Side-chain replacements in a minibinder for a winged helix-turn-helix regulator

The target was a winged helix-turn-helix transcriptional regulator from Rhizobium leguminosarum.

Target sequence: MSRASSLADRLARLVQAGVLRKVPFNAGERFEYRFTEIGLDLYKPMLVMMAWGDRWLSDGKPTMRLRHKACGQDFSAIVVCSECKKPISSKDTDYILRYPFDL

Starting binder, the first template: MDKFERLFQEALDRIEELAERVGLDEETRIILKVAAANIIQFARYMEEHPDEADSPKGKIAKFMYDWSSDFYNSVMEEIEQ

Computed backbone of the complex, before any changes:
């Protein structure tokens, strides 16, 4: 079994296991599909993939522009520190170990 | 309209047709459309730059294409069950 095939199998199992749920809609008249909370969070990694492609694959024309409804602007995803909200990079990153040998 | 613009429009139409048939909320529709846009973006790059297939950019584009395609197809298959 190839490693690519193993990855595809894992993604399919995640989708089948709980990325989507059926919810009652219109007073139970029919069902609607929704992403679960775990599934909704896959939106963010996909936006980062889009931003990477927009930046590095520049002679490929953009396929889709996204508009942020709250501010009315077209946008791309950026990654910021959860604590100070400033952009991050690997050069600005230290790490700690959560195992016993690093207290 | 070039090939990839047409393929993207076809994906958008399929998502909206599915949404009408089985009931998808706005968040689900946009997530699927973003996945489709990524599939098209990476497919276009790979077709237009076959000489980059073994470069870092080309290999990353292939990886992201495969991921996006597997995710999209798995979600569409689950919805259509």
């Amino acid at each position: 079994m190839s490693r690519a095939s193993s990855l595809a199998d894992r993604l399919a199992r995640l989708v089948q296991a709980g990325v989507l749920r059926k919810v009652p809609f219109n007073a139970g008249e029919r069902f609607e599909y929704r992403f679960t909370e775990i599934g909704l969070d896959l939106y963010k990694p996909m936006l980062v993939m889009m931003a990477w492609g927009d930046r590095w694959l520049s002679d490929g024309k953009p396929t889709m522009r996204l508009r942020h409804k709250a501010c009315g602007q077209d946008f791309s995803a950026i990654v910021v520190c959860s604590e100070c909200k400033k952009p991050i990079s690997s050069k600005d990153t230290d790490y700690i170990l959560r195992y016993p040998f690093d207290l | 309209m070039d090939k990839f613009e047409r393929l993207f429009q076809e994906a958008l139409d399929r998502i909206e047709e599915l949404a009408e048939r089985v009931g998808l909320d706005e968040e689900t529709r946009i997530i699927l459309k973003v996945a489709a846009a990524n599939i098209i973006q990476f497919a276009r790059y790979m077709e237009e730059h076959p000489d980059e297939a073994d470069s870092p950019k080309g290999k990353i584009a292939k990886f992201m294409y495969d991921w996006s395609s597997d995710f999209y197809n798995s979600v569409m298959e689950e919805i259509e069950q």

All structures and effects described here were computed from a structural model and remain unverified by experiment.

The first mutant carried F42H, A61S and E78D, and its predicted binding suffered. In the binder's second helix, F42 had rested against the target's M49 and L57, but the more polar histidine kept only L57. In the third helix, S61 settled against that leucine, while the shortened D78 held the target's V15 but lost L20 and a hydrogen bond to the Q16 backbone. Reduced nonpolar contact may explain the decline.

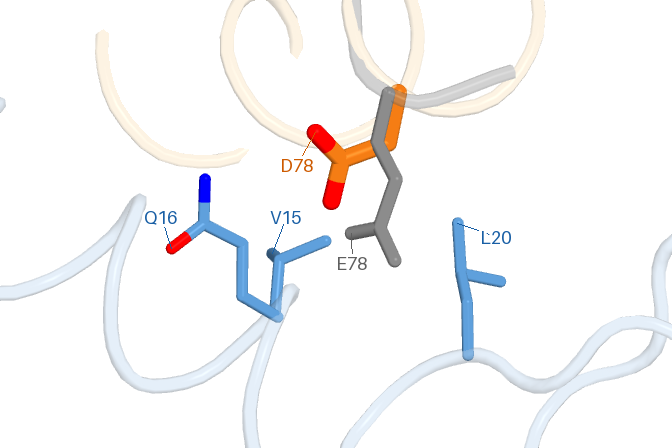
E78D, with the old side chain in gray, the new one in orange and the target's V15, Q16 and L20 in blue. These views use one predicted model apiece and draw its polar contacts as dashes; only those that persist from model to model count as bonds in the text.

The binder with F42I, R44N and E78S was predicted to underperform the template by a wide margin. I42 only grazed the target's L57, and N44 gave up a marginal contact. S78 traded the target's V15, Q16 and L20 for a backbone hydrogen bond to Y33. Both mutants so far had removed the ring at 42 and shortened 78, so those effects could not be separated.

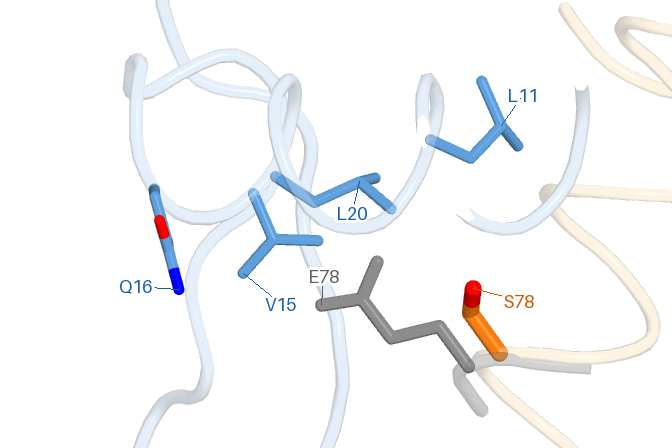
E78S with the target's L11, V15, Q16 and L20.

Per the model, V22K, M64F and S74G probably left recognition of the target intact. The binder's F64 covered the target's M49 and W52 as methionine had, suggesting that either large nonpolar side chain suited that patch. K22, in the first helix, and G74, in the third, retained only faint contact, at no evident net cost. The template was kept.

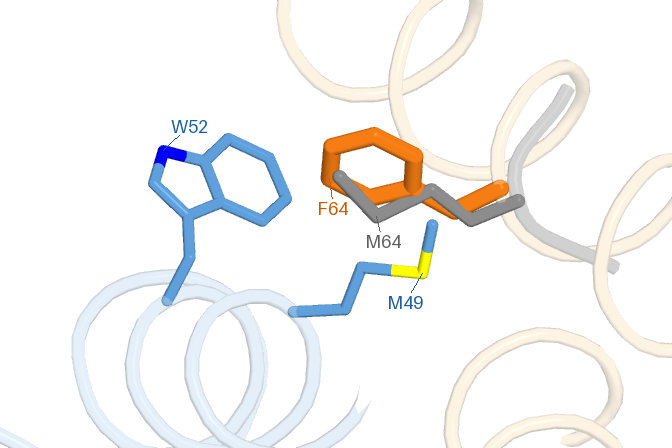
M64F with the target's M49 and W52.

Swapped into the template, T28S, Q41L and E78A boosted predicted binding. S28 stayed against the target's F35. In mid-helix, L41 gave up glutamine's hydrogen bond to the target's D54 backbone but spread across M50, G53, D54 and L57, a largely nonpolar surface. A78 lay against the target's L11 and Y33 instead of V15 and L20, while the binder's V22 and L24 moved from the target's Y33 to R34. This edge of the interface appeared to have resettled, though no single replacement could be credited. The mutant became the template.

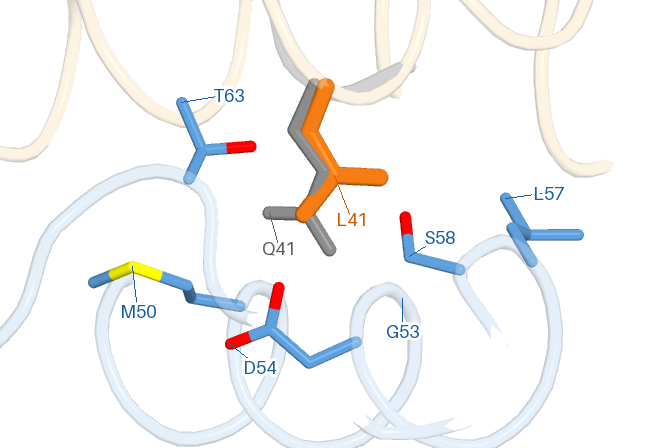
Q41L with the target's M50, G53, D54, L57, S58 and T63.

Next came N38W, L41I and F42I: a far worse binder by prediction. The binder's N38 had hydrogen-bonded to the backbone of the target's M46, whereas tryptophan lay against M49, M50 and W52. I41 lost the target's M50 and D54, and I42 again scarcely reached L57. Third-helix contacts with the target's M46, M49 and W52 also disappeared, as though the bulky ring had displaced its neighbors.

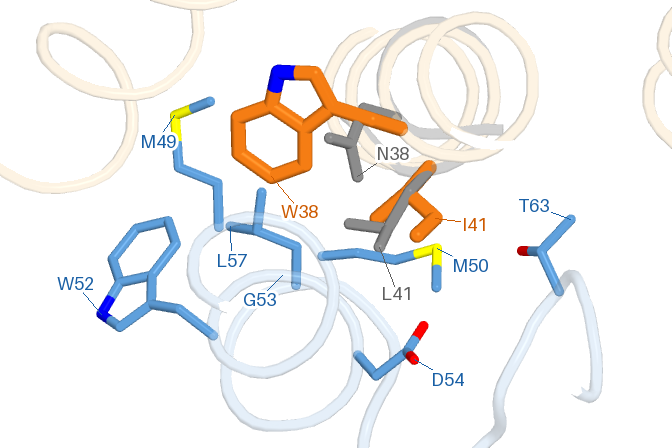
L41I and N38W with the target's M49, M50, W52, G53, D54, L57 and T63.

Our calculations indicated that L32F, A37I and K57V strongly disfavored complex formation. In the second helix, F32 met the target's F35 more fully, and I37 added M50 to alanine's contact with the target's M64. In the third, V57 lost lysine's hydrogen bond to the target's W56 backbone and most of its contact with L57. That loss, or crowding by the larger residues, may have outweighed the gains.

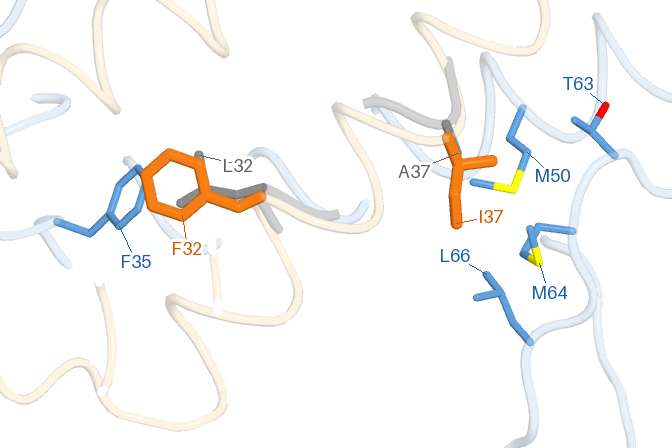
A37I and L32F with the target's F35, M50, T63, M64 and L66.

With S28W, A78M and Q81Y, modelled binding suffered. W28 and M78 reached only the target residues that serine and alanine already had, while the terminal Y81 gained the target's L7. The binder's V22 and L24 let go of the target's R34, and its D70 lost a salt bridge to the target's R10. The added bulk seemed to disturb more than it contributed.

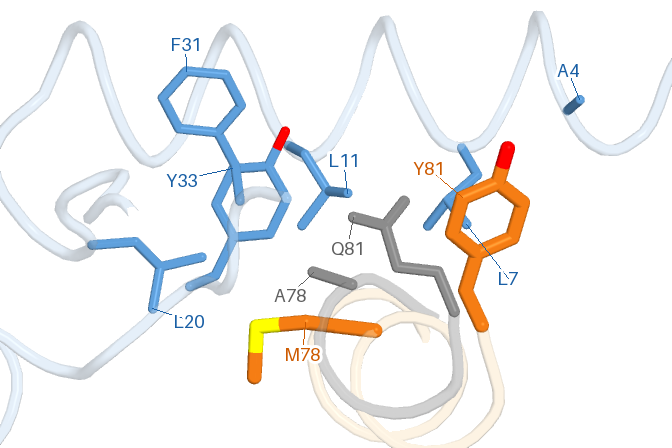
A78M and Q81Y with the target's A4, L7, L11, L20, F31 and Y33.

The binder with F8L, E77M and A78N underperformed the template in the model. In the first helix, F8 had lain against the target's T63 and M64, which the smaller leucine merely brushed. M77 lost the target's L7, and N78 exchanged L11 for a hydrogen bond to Q16. The new bond apparently did not repay the lost packing.

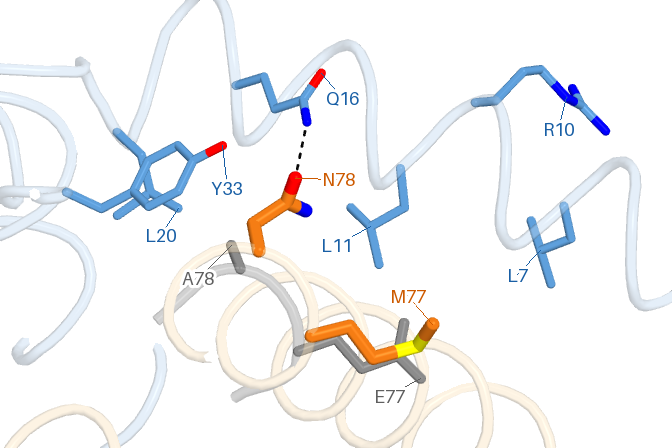
A78N and E77M with the target's L7, R10, L11, Q16, L20 and Y33.

Per the model, I30M, I31V and N73E probably enhanced recognition of the target. Early in the second helix, M30 kept the target's Y43, while the smaller V31 held F35 and L40 but released Y43 and M46. E73 made no lasting contact. The contacts did not explain the gain, although valine may have fitted a tight space more easily. This mutant became the template.

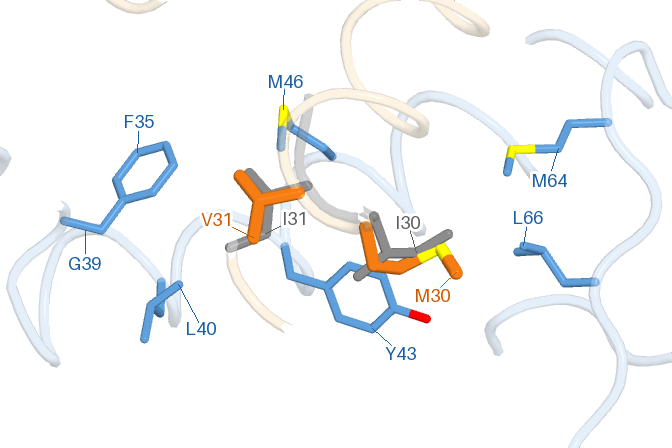
I31V and I30M with the target's F35, G39, L40, Y43, M46, M64 and L66.

Introduced together, A35R, I40L and S74Y severely impaired predicted binding. R35 put a long, charged side chain where alanine had met the target's nonpolar M46, likely a poor match. The binder's L40 lost the target's T63, and Y74 lost serine's hydrogen bond to R10. Glycine had been tolerated at 74 in an earlier template, so any harm there may have come from bulk.

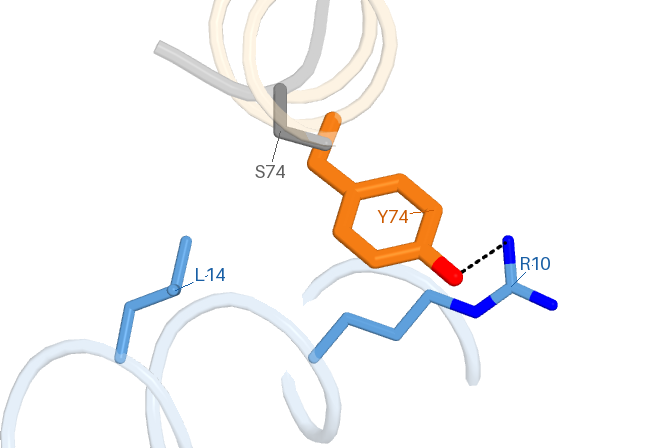
S74Y with the target's R10 and L14.

S28T, V31I and A78E restored three starting residues: a much worse binder in the calculations. T28 kept the target's F35, I31 regained Y43 and M46, and E78 left L11 for L20. The binder's V22 and L24 lost the target's R34, and its L32 lost F35. Since M30, L41 and E73 were still present, the smaller residues at 28, 31 and 78 evidently mattered as a group.

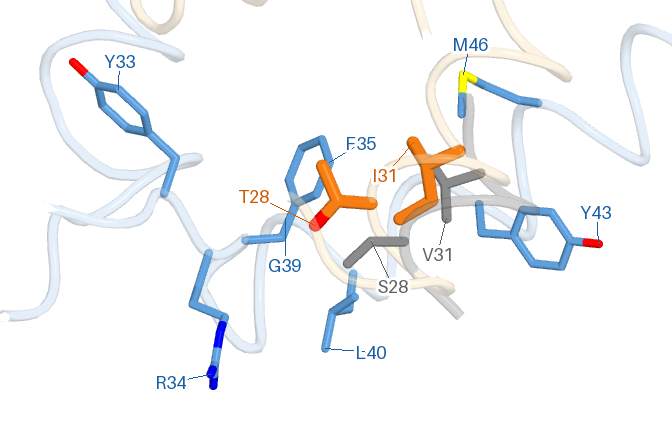
V31I and S28T with the target's Y33, R34, F35, G39, L40, Y43 and M46.

Our calculations indicated that S28Y, K57W and Q81W weighed heavily against complex formation. Y28 reached the target's R34 as well as F35, but the binder's nearby L32 lost F35. W57 abandoned the target's W56 backbone and L57 for W52, and W81 made only glancing contact. Once again, a large predicted loss accompanied removal of the binder's K57.

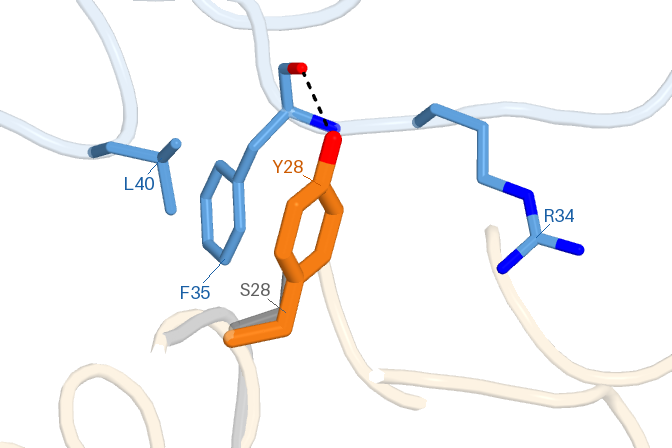
S28Y with the target's R34, F35 and L40.

For F8Y, I60G and V75I, predicted binding declined. Y8 preserved contact with the target's M64, and I75 added L20 to F35. G60 nearly lost the target's W52, which isoleucine had covered. Glycine offers no side chain and tends to destabilize a helix, making it a plausible, though unproven, cause.

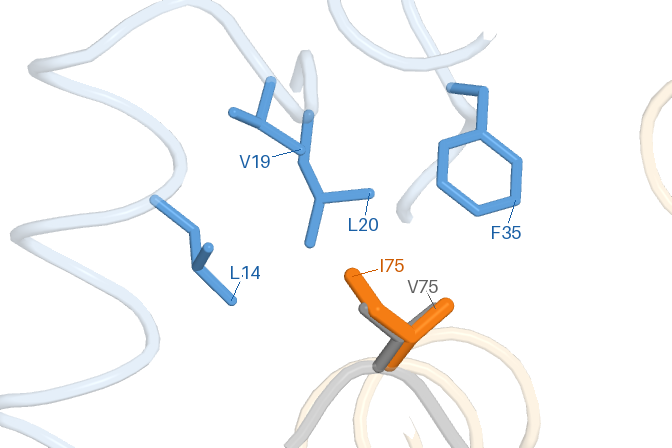
V75I with the target's L14, V19, L20 and F35.

The binder with L32G, I40P and W67F fell far below the template in predicted affinity. G32 lost the target's F35, and P40 lost T63. In the third helix, F67 kept the target's M49 but no longer spanned to M46 as tryptophan had. Glycine and proline probably also weakened the second helix, which carried much of the interface.

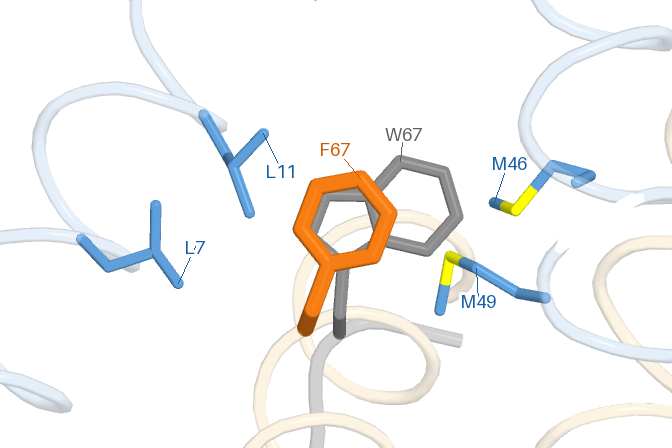
W67F with the target's L7, L11, M46 and M49.

Per the model, V22K, L41Q and F63A probably left recognition unchanged. K22 kept the backbone hydrogen bond to the target's R34, which needs no particular side chain, and position 63 made no stable contact either way. Q41 gave up the target's M50 and L57 but hydrogen-bonded to D54. Leucine thus seemed dispensable here, and the earlier gain may have owed more to S28 and A78. The template stayed, with L41.

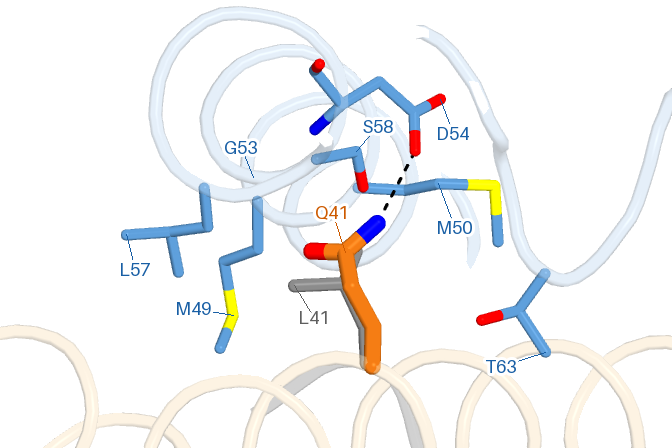
L41Q with the target's M49, M50, G53, D54, L57, S58 and T63.

Placed in the template, L24K, A35E and I40E sharply reduced computed binding. In the loop after the first helix, K24 lost the target's R34, perhaps through like-charge repulsion. E35 sat against the target's M46, and E40 largely withdrew from T63. Mutants with either charge at 35 had now fared badly, consistent with a snug nonpolar site, though both also lacked the binder's I40.

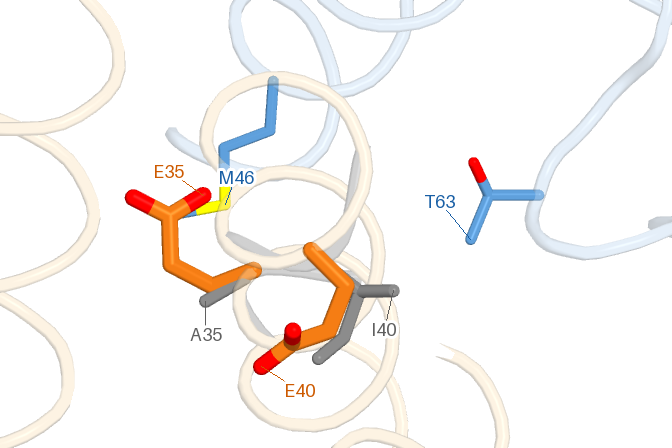
A35E and I40E with the target's M46 and T63.

V34W, Y45A and I60L followed: a much weaker predicted binder. The binder's V34 had nestled among the target's Y43, M46, L47 and M50. Tryptophan kept these and reached the target's M64, but the binder's M30 lost Y43, suggesting an overfilled site. A45 and L60 still met the target's L57 and W52, respectively, although alanine offered far less surface than tyrosine.

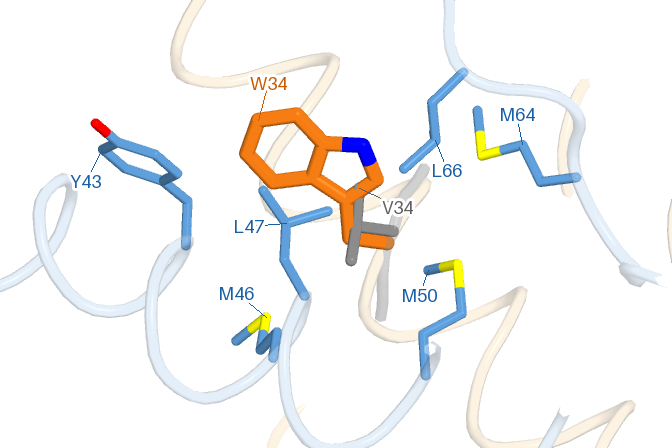
V34W with the target's Y43, M46, L47, M50, M64 and L66.

Our calculations indicated that A37L, F71L and I79Q greatly disfavored complex formation. The third helix's F71 had bridged the target's F35, L42 and M46, while leucine kept M46 and turned toward L14. Q79 gained a hydrogen bond to the target's Y33 backbone. L37 added the target's M50 and L66, yet the binder's I40 lost T63 and the hydrogen bond from position 57 disappeared. The same losses had accompanied A37I, hinting at limited room.

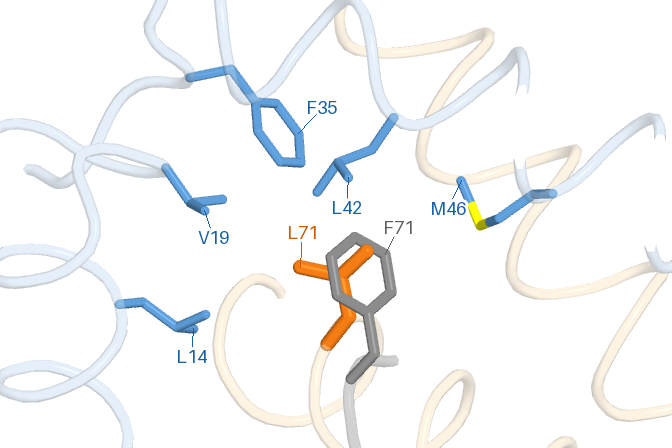
F71L with the target's L14, V19, F35, L42 and M46.

As for E26Y, I40M and Y45F, predicted binding was essentially unaffected. Y26 replaced a salt bridge to the target's K69 with simple contact, and M40 only skimmed T63. F45 lay against the target's L57 as tyrosine had, so the hydroxyl seemed unnecessary. These second-helix positions appeared to allow some latitude, and the template was kept.

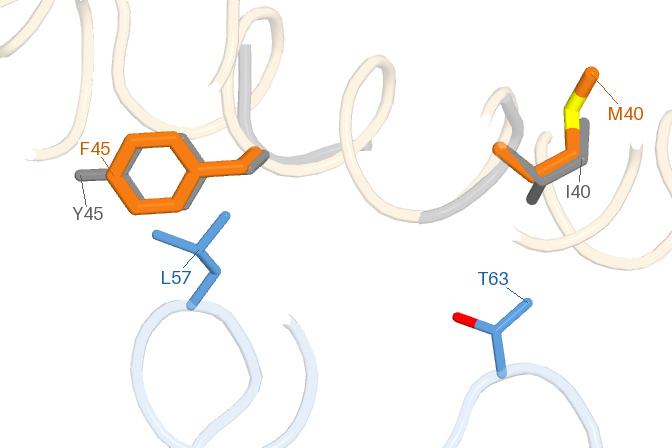
Y45F and I40M with the target's L57 and T63.

The best design overall carried T28S, Q41L and E78A together with I30M, I31V and N73E. Its interface was modelled with confidence, and its predicted binding far exceeded that of the starting binder.

Final sequence: MDKFERLFQEALDRIEELAERVGLDEESRMVLKVAAANIILFARYMEEHPDEADSPKGKIAKFMYDWSSDFYESVMEAIEQ

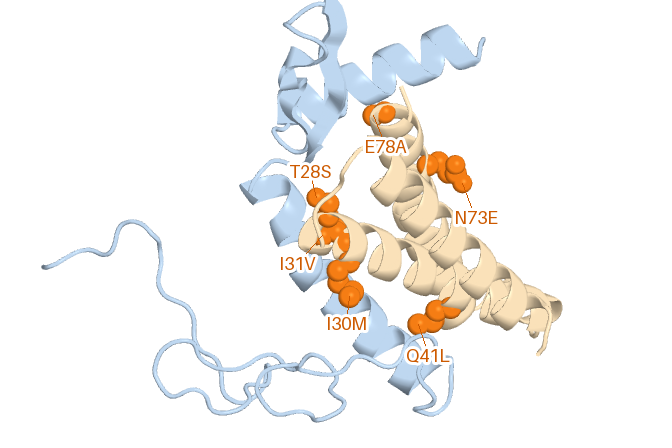
The whole final complex, with the target in pale blue, the binder in pale orange and the side chains that differ from the start as orange spheres.

For this target, the predictions favored a close, largely nonpolar fit by the binder's second and third helices, though every inference rests on grouped replacements. Small side chains were preferred at binder positions 28, 31, 34, 35, 37 and 78, facing the target's L11, Y33, F35, L40, Y43, M46, M50 and M64. Larger hydrophobic residues suited the remaining surface: F42 and an aromatic residue at 45 against the target's L57, I60 and methionine or phenylalanine at 64 against W52, W67 across M46 and M49, and F71 against F35, L42 and M46.

The predictions also favored keeping the binder's N38 and K57, which hydrogen-bonded to the target's backbone, while position 41 accepted leucine or glutamine. They argued against bulk at the small positions, charge at 35, and glycine or proline in place of helical hydrophobic contacts. Touching more of the target was not in itself a reliable route to better predicted binding.